# Editing a nanobody against a Cro/C1-type helix-turn-helix protein

The target was a Cro/C1-type helix-turn-helix domain protein from unclassified Caudoviricetes.

Target sequence: MKSNKMNIPVSINVCCAKHGKSKKEFAEFLGIKSQTLSNWLGGRTKPNIFQLEMMAAFFEMTIDEFIKIGA

Starting nanobody, numbered sequentially: QVKLQESGGGLVQPGGSLRLSCASSVPLSSFFVLGWYRQAPGKQRELVAGINRDGRTDYADSVKGRFTISRDDAKNTVFLQMNSLTTEDTAVYYCNARSLRRSGFRMYWGQGTQVTVSS

Predicted complex (target, then binder):
């Protein structure tokens, strides 16, 4: 496997757009504050692996599928 | 009402071991993910270990190879086996669980248990 340079902000933005979900809906579903989401999208902090699984669950895909979208 | 209760903390010498327990008032299968977090004085709470419904685990880099998370669904209990402890492991350890509801994830915390590693 080559380095796939995960880009979680892109995965979030693309998936929200494709699924017609606002960032607010996304944050509420995950049970996170808007600042937490802002920090992830701005690259100031990174979600942990289980938060990534929760995101993938929101978009009804696997974690691998979710990560590849931003890669 | 979901309740999480930690036990097993205490004082231990460097190099020692402790096993933390987290008893759940509901079946563990109702949770999407269970985990252990810790918070040392003056520091932010950090993920130590987690386990999902399929039994997959992940660990913070600082504890890999020394700590093991496990679950016993029959006892509604999650465990954290901590080996080769160092003073940097001194913290309050919190059990955490997340359940998936129709309206989103719900998060639950235990009260915490103190682990002190000191000679």
């Amino acid at each position: 496997m080559k380095s796939n340079k995960m880009n979680i902000p892109v995965s979030i933005n693309v998936c929200c757009a494709k699924h017609g979900k606002s960032k607010k809906e996304f944050a509420e579903f995950l049970g996170i504050k808007s600042q937490t989401l802002s920090n992830w999208l701005g690259g100031r902090t990174k979600p942990n692996i289980f938060q990534l699984e929760m995101m993938a669950a929101f978009f009804e895909m696997t974690i691998d599928e979710f990560i590849k979208i931003g890669a | 009402q979901v309740k999480l209760q930690e036990s097993g903390g205490g004082l231990v010498q460097p190099g020692g071991s402790l096993r933390l327990s987290c008893a759940s008032s509901v079946p563990l299968s109702s949770f999407f993910v269970l985990g252990w977090y810790r918070q040392a004085p003056g520091k932010q709470r950090e993920l130590v270990a987690g386990i999902n419904r399929d039994g997959r685990t992940d660990y913070a880099d600082s504890v890999k190879g020394r700590f093991t998370i496990s679950r016993d669904d029959a006892k509604n209990t999650v465990f954290l086996q901590m080996n080769s402890l160092t003073t940097e492991d001194t913290a309050v350890y919190y059990c955490n669980a997340r359940s998936l509801r129709r309206s989103g994830f719900r998060m639950y915390w235990g009260q915490g248990t103190q682990v002190t590693v000191s000679s």

All structures and binding effects here were computed rather than measured.

## Trial 1: D58M+G104M

With D58M+G104M, predicted binding got worse. Binder D58 had rested against target I49 and F50, while G104 grazed target F29. The variant could not be placed reliably, so its contacts offered no explanation.

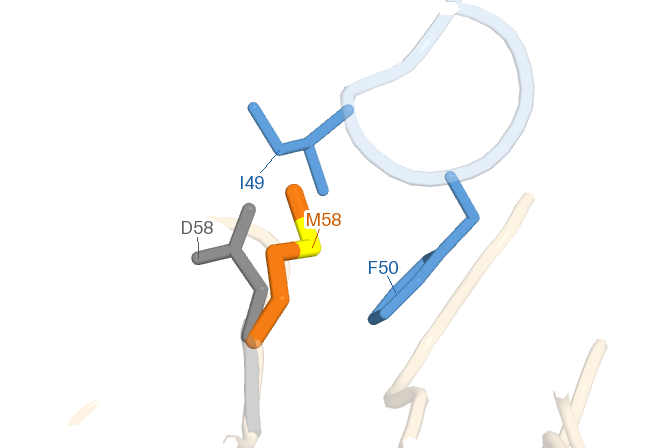
D58M overlaid on the earlier pose, with the old side chain gray, the new one orange, and target I49 and F50 blue. Here and below, any dashes link polar atoms that lie close in one sampled model; the discussion ignores those that don't recur across predictions.

## Trial 2: R56F+D58F

The R56F+D58F variant was expected to bind far more weakly than the start. Both CDR2 positions had bordered target F50, but offering it aromatic partners produced no dependable binding geometry.

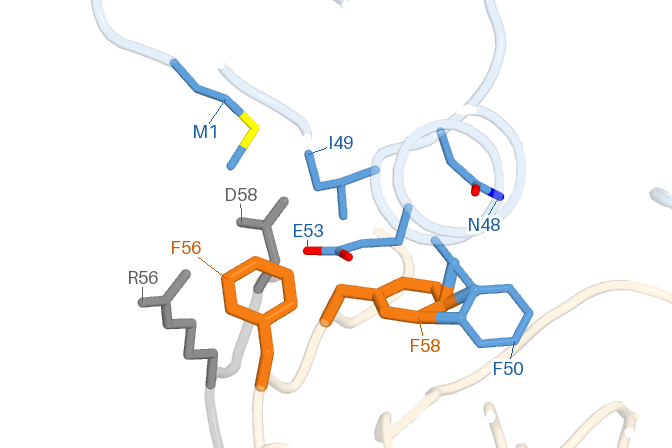
R56F+D58F with target N48, I49, F50 and E53.

## Trial 3: N52S+F105L

After N52S+F105L, computed affinity fell sharply. Binder N52 had hydrogen-bonded to target E53. F105, in CDR3, had lain against target F29, L30 and M54, with a backbone hydrogen bond to F29. Smaller side chains may have weakened both anchors, though the new pose was uncertain.

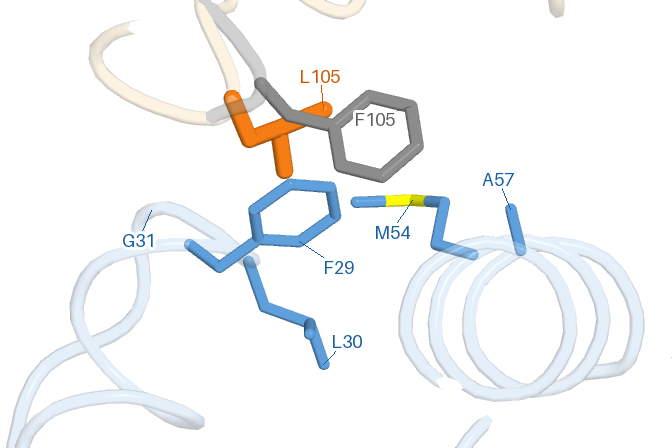
F105L overlaid on the earlier pose, with target F29, L30 and M54.

## Trial 4: D58N+R98K

When it came to D58N+R98K, predicted binding got much better, making this the best design so far. Binder N58 left target I49, kept F50 and gained a hydrogen bond to N48. A neutral amide plausibly suited that aromatic neighborhood better than a carboxylate.

In CDR3, R98 had touched target M54, and K98 now reached target F29. The pose shifted too: binder F32, Y37 and R56 gained contacts with target F29, G31 and I49, respectively, while binder L47 left target N48 and F50. Neither edit could be credited alone.

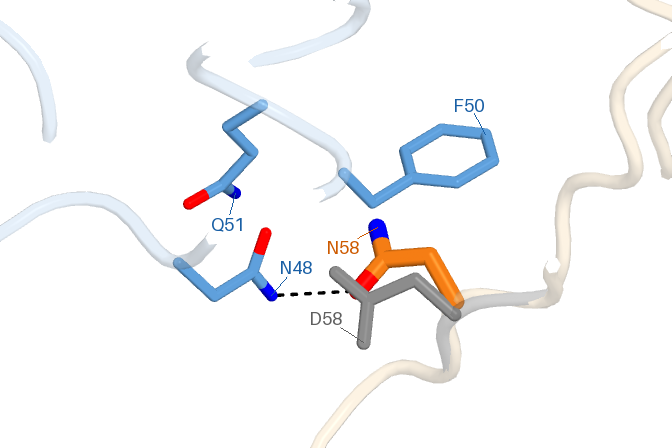
D58N with target N48, F50 and Q51, the old binder overlaid on the new pose.

## Trial 5: N58I+S103Y

The N58I+S103Y variant was expected to bind far more weakly than the best design so far. Binder I58 touched target F50 and Q51, but its side chain could not hydrogen-bond to N48. Binder Y103 merely brushed target E60, losing S103's backbone hydrogen bond to target K21. Either polar loss could have mattered.

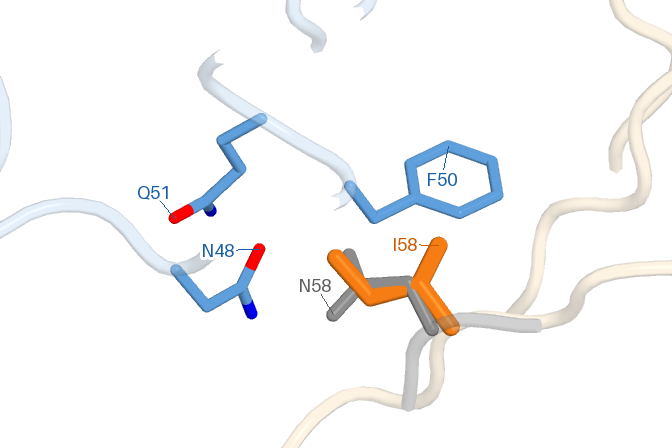
N58I with target N48, F50 and Q51.

## Trial 6: R56L+F105Y

Following R56L+F105Y, computed affinity increased, and both edits were carried forward. Binder L56 kept target F50 but gave up arginine's contact with I49 and salt bridge to E53. Binder Y105 stayed against target F29 and F58 while leaving E25.

Elsewhere, binder V33 reached target M54, binder L47 met target G31, and binder E46 formed a salt bridge with target K33. These gains may have outweighed the losses, which included binder S103's bond to target K21.

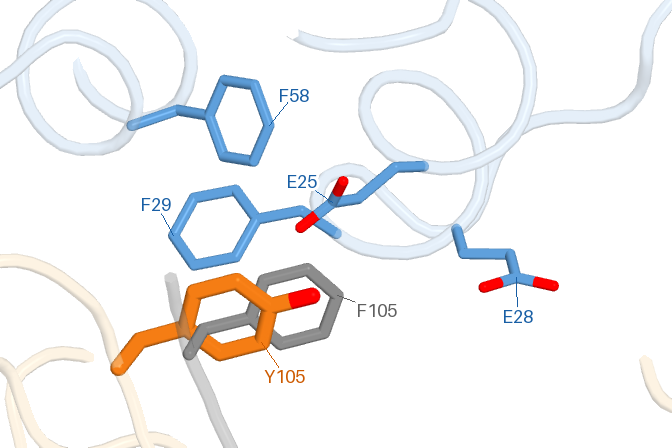
F105Y with target E25, F29 and F58.

## Trial 7: L56D+S103G

With L56D+S103G, predicted binding got much worse. The binder traded a leucine against target F50 for a negative charge near target E53. Repulsion probably outweighed any benefit from binder G103's new backbone hydrogen bond to target E60.

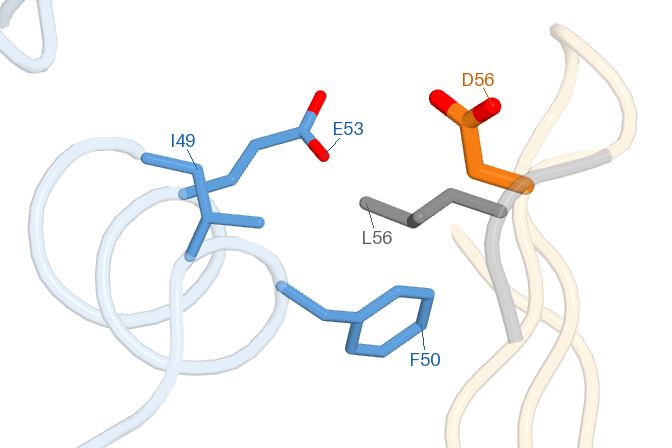
L56D with target I49, F50 and E53.

## Trial 8: D54R+S103G

The D54R+S103G variant was expected to bind more tightly, and became the best design so far. In CDR2, D54 had lacked a steady partner, whereas R54 formed a salt bridge with target E53. In CDR3, S103 had only grazed target E60, whereas G103 made backbone hydrogen bonds to target K21 and E60, perhaps through glycine's flexibility. Binder E46 and G104 lost their links to target K33 and E60, respectively.

Since S103G also appeared in trial 7, the contrast suggested that charge near target E53 mattered.

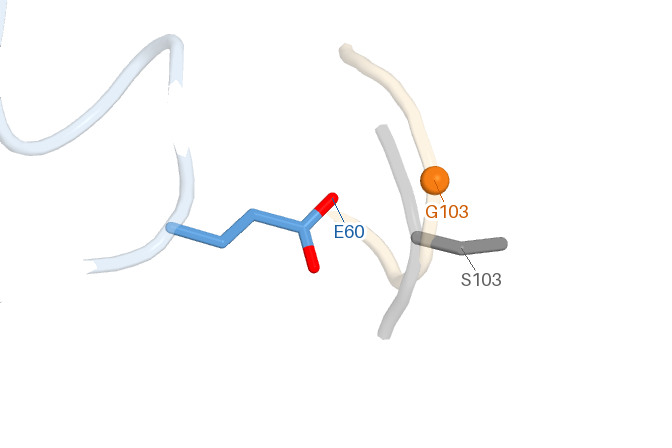
S103G with target E60.

## Trial 9: N58S+G104L

After N58S+G104L, computed affinity dropped steeply. Binder N58 had engaged target N48 and F50, while G104 skimmed target E60. Leucine might have constrained CDR3, but without a trustworthy pose the cause stayed open.

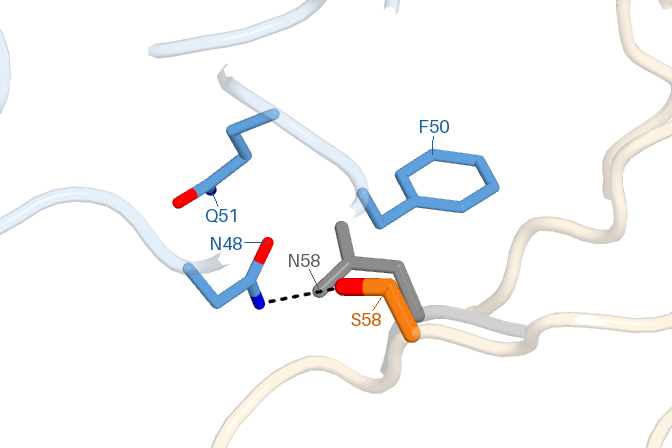
N58S with target N48, F50 and Q51.

## Trial 10: F32W+I51S

As for F32W+I51S, predicted binding got much worse. In CDR1, W32 kept target M54 and A57 but lost F29, and neighboring binder V33 lost target F50 and M54. New framework hydrogen bonds to the target backbone apparently did not compensate. Binder position 51 hardly met target F50 with either residue, so any effect there was probably indirect.

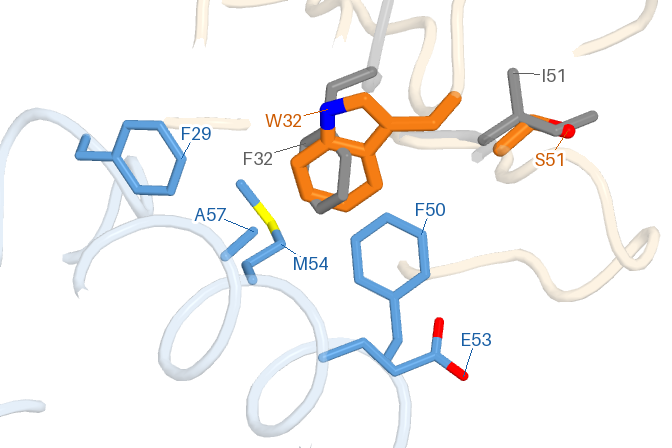
F32W+I51S with target F29, F50, M54 and A57.

## Trial 11: F32W+Y105L

The F32W+Y105L variant was expected to bind far more weakly than the best design so far. Binder W32 again lost target F29, this time touching E53, while binder L105 kept target F29 but lost F58. Binder V33 and L100 also lost hydrophobic contacts. Tryptophan may have been too bulky, although it was never tested alone.

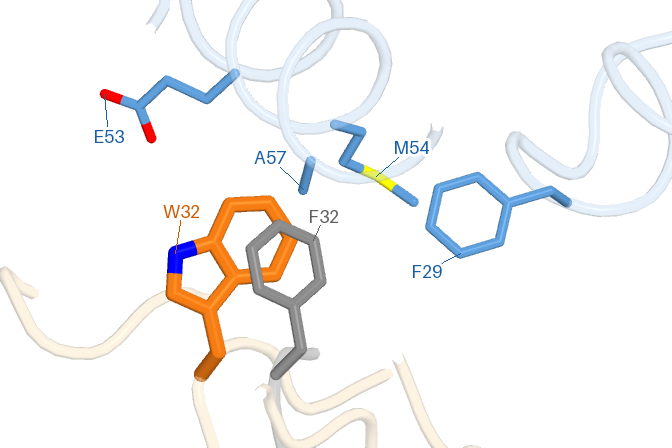
F32W with target F29, E53, M54 and A57.

## Trial 12: L56V+R102Y

Following L56V+R102Y, computed affinity decreased. The binder's shorter V56 kept target F50 but no longer reached I49, a plausible cost. Binder R102 had only brushed target E60, and Y102 found no lasting partner.

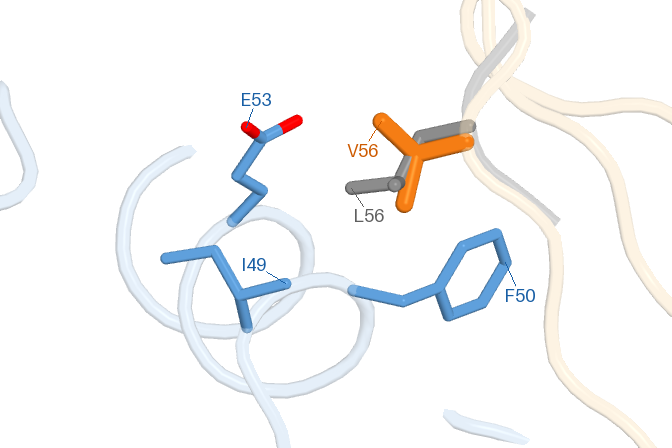
L56V with target I49, F50 and E53.

## Trial 13: F32Y+L56I

With F32Y+L56I, predicted binding got worse. Binder Y32 gained a hydrogen bond to the backbone of target E53 but lost F29. Binder I56, like valine, missed target I49, suggesting that leucine's shape mattered as well as its hydrophobicity.

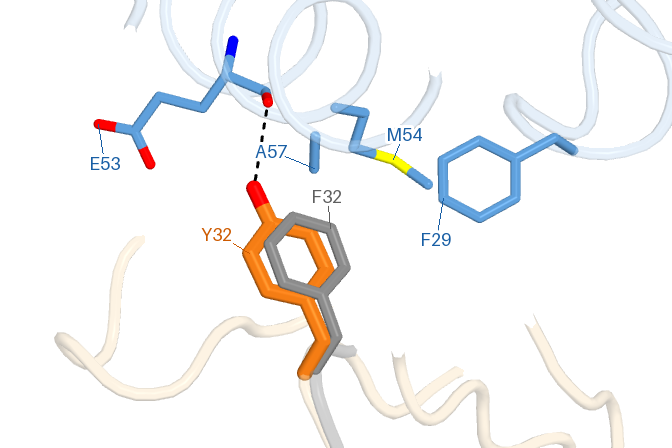
F32Y with target F29, E53, M54 and A57.

## Trial 14: R54E+L100F

The R54E+L100F variant was expected to bind much less tightly than the best design so far. Reversing the charge at binder position 54 removed the salt bridge to target E53. In CDR3, L100 had spanned target F29 and A57, whereas F100 kept only A57. Both losses may have contributed.

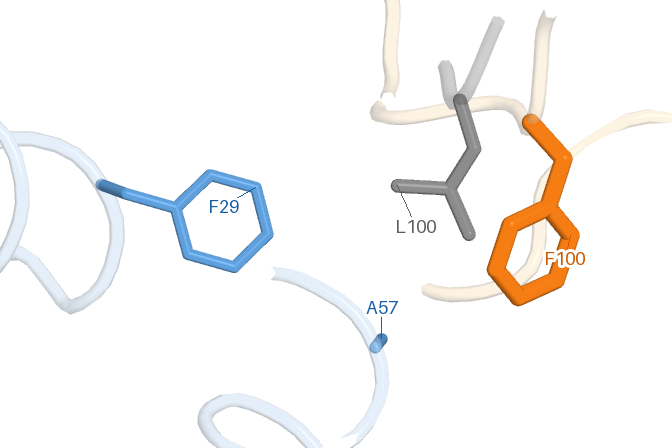
L100F with target F29 and A57.

## Trial 15: V33L+N52E

After V33L+N52E, computed affinity fell sharply. Binder V33 had fitted against target F50 and M54, while N52 touched target F50 and hydrogen-bonded to E53. Crowding and charge repulsion were possible causes, but no reliable pose emerged to support either.

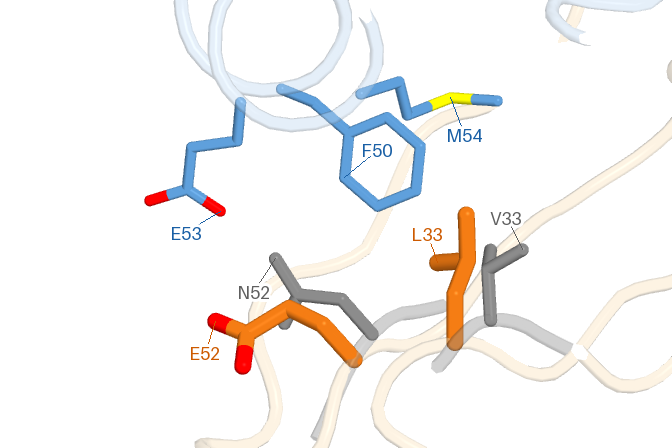
V33L+N52E with target F50, E53 and M54.

## Trial 16: N58S+L100Y

When it came to N58S+L100Y, predicted binding got much worse. Binder S58 preserved the hydrogen bond to target N48 and the contact with F50, so its own contacts did not explain the drop. Binder Y100, like F100, lost target F29. Binder F32 and V33 also left target M54, and the salt bridge to target E53 disappeared, suggesting a wider disturbance.

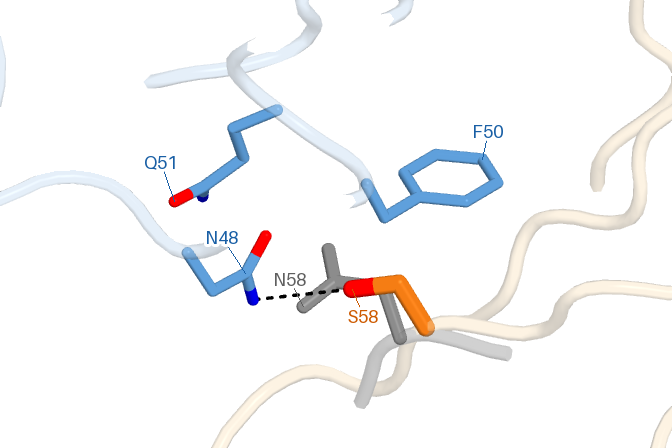
N58S with target N48, F50 and Q51.

## What this target wants from a binder

The best design overall came from trial 8 and carried D54R+R56L+D58N+R98K+S103G+F105Y. It was predicted to bind far better than the start, with a confidently modelled interface.

Final sequence: QVKLQESGGGLVQPGGSLRLSCASSVPLSSFFVLGWYRQAPGKQRELVAGINRRGLTNYADSVKGRFTISRDDAKNTVFLQMNSLTTEDTAVYYCNAKSLRRGGYRMYWGQGTQVTVSS

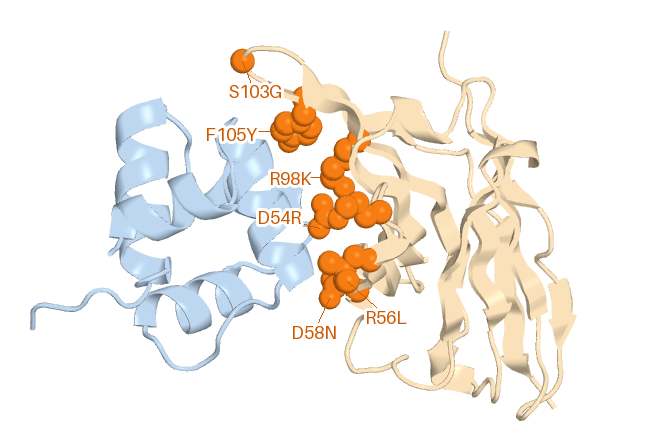
The final complex, with the target pale blue, the binder pale orange and side chains that differ from the start as orange spheres.

Because edits came in pairs, individual preferences remained inferences. The predictions favored closely fitted hydrophobic side chains over target F29, M54, A57 and F58: binder F32, V33, L100 and an aromatic at 105, with K98 alongside. Framework Y37 and L47 rested against target G31.

Around target I49 and F50, they favored leucine at binder 56 and asparagine at binder 58, which also bonded to target N48. Target E53 was best served by a neutral hydrogen-bond donor at binder 52 and a positive charge at 54. Glycine at binder 103 offered backbone bonds to target K21 and E60.

The predictions argued against acidic residues near target E53, β-branched residues at binder 56, hydrophobic ones at 58, and larger aromatics at 32 or 100, which repeatedly lost contact with target F29.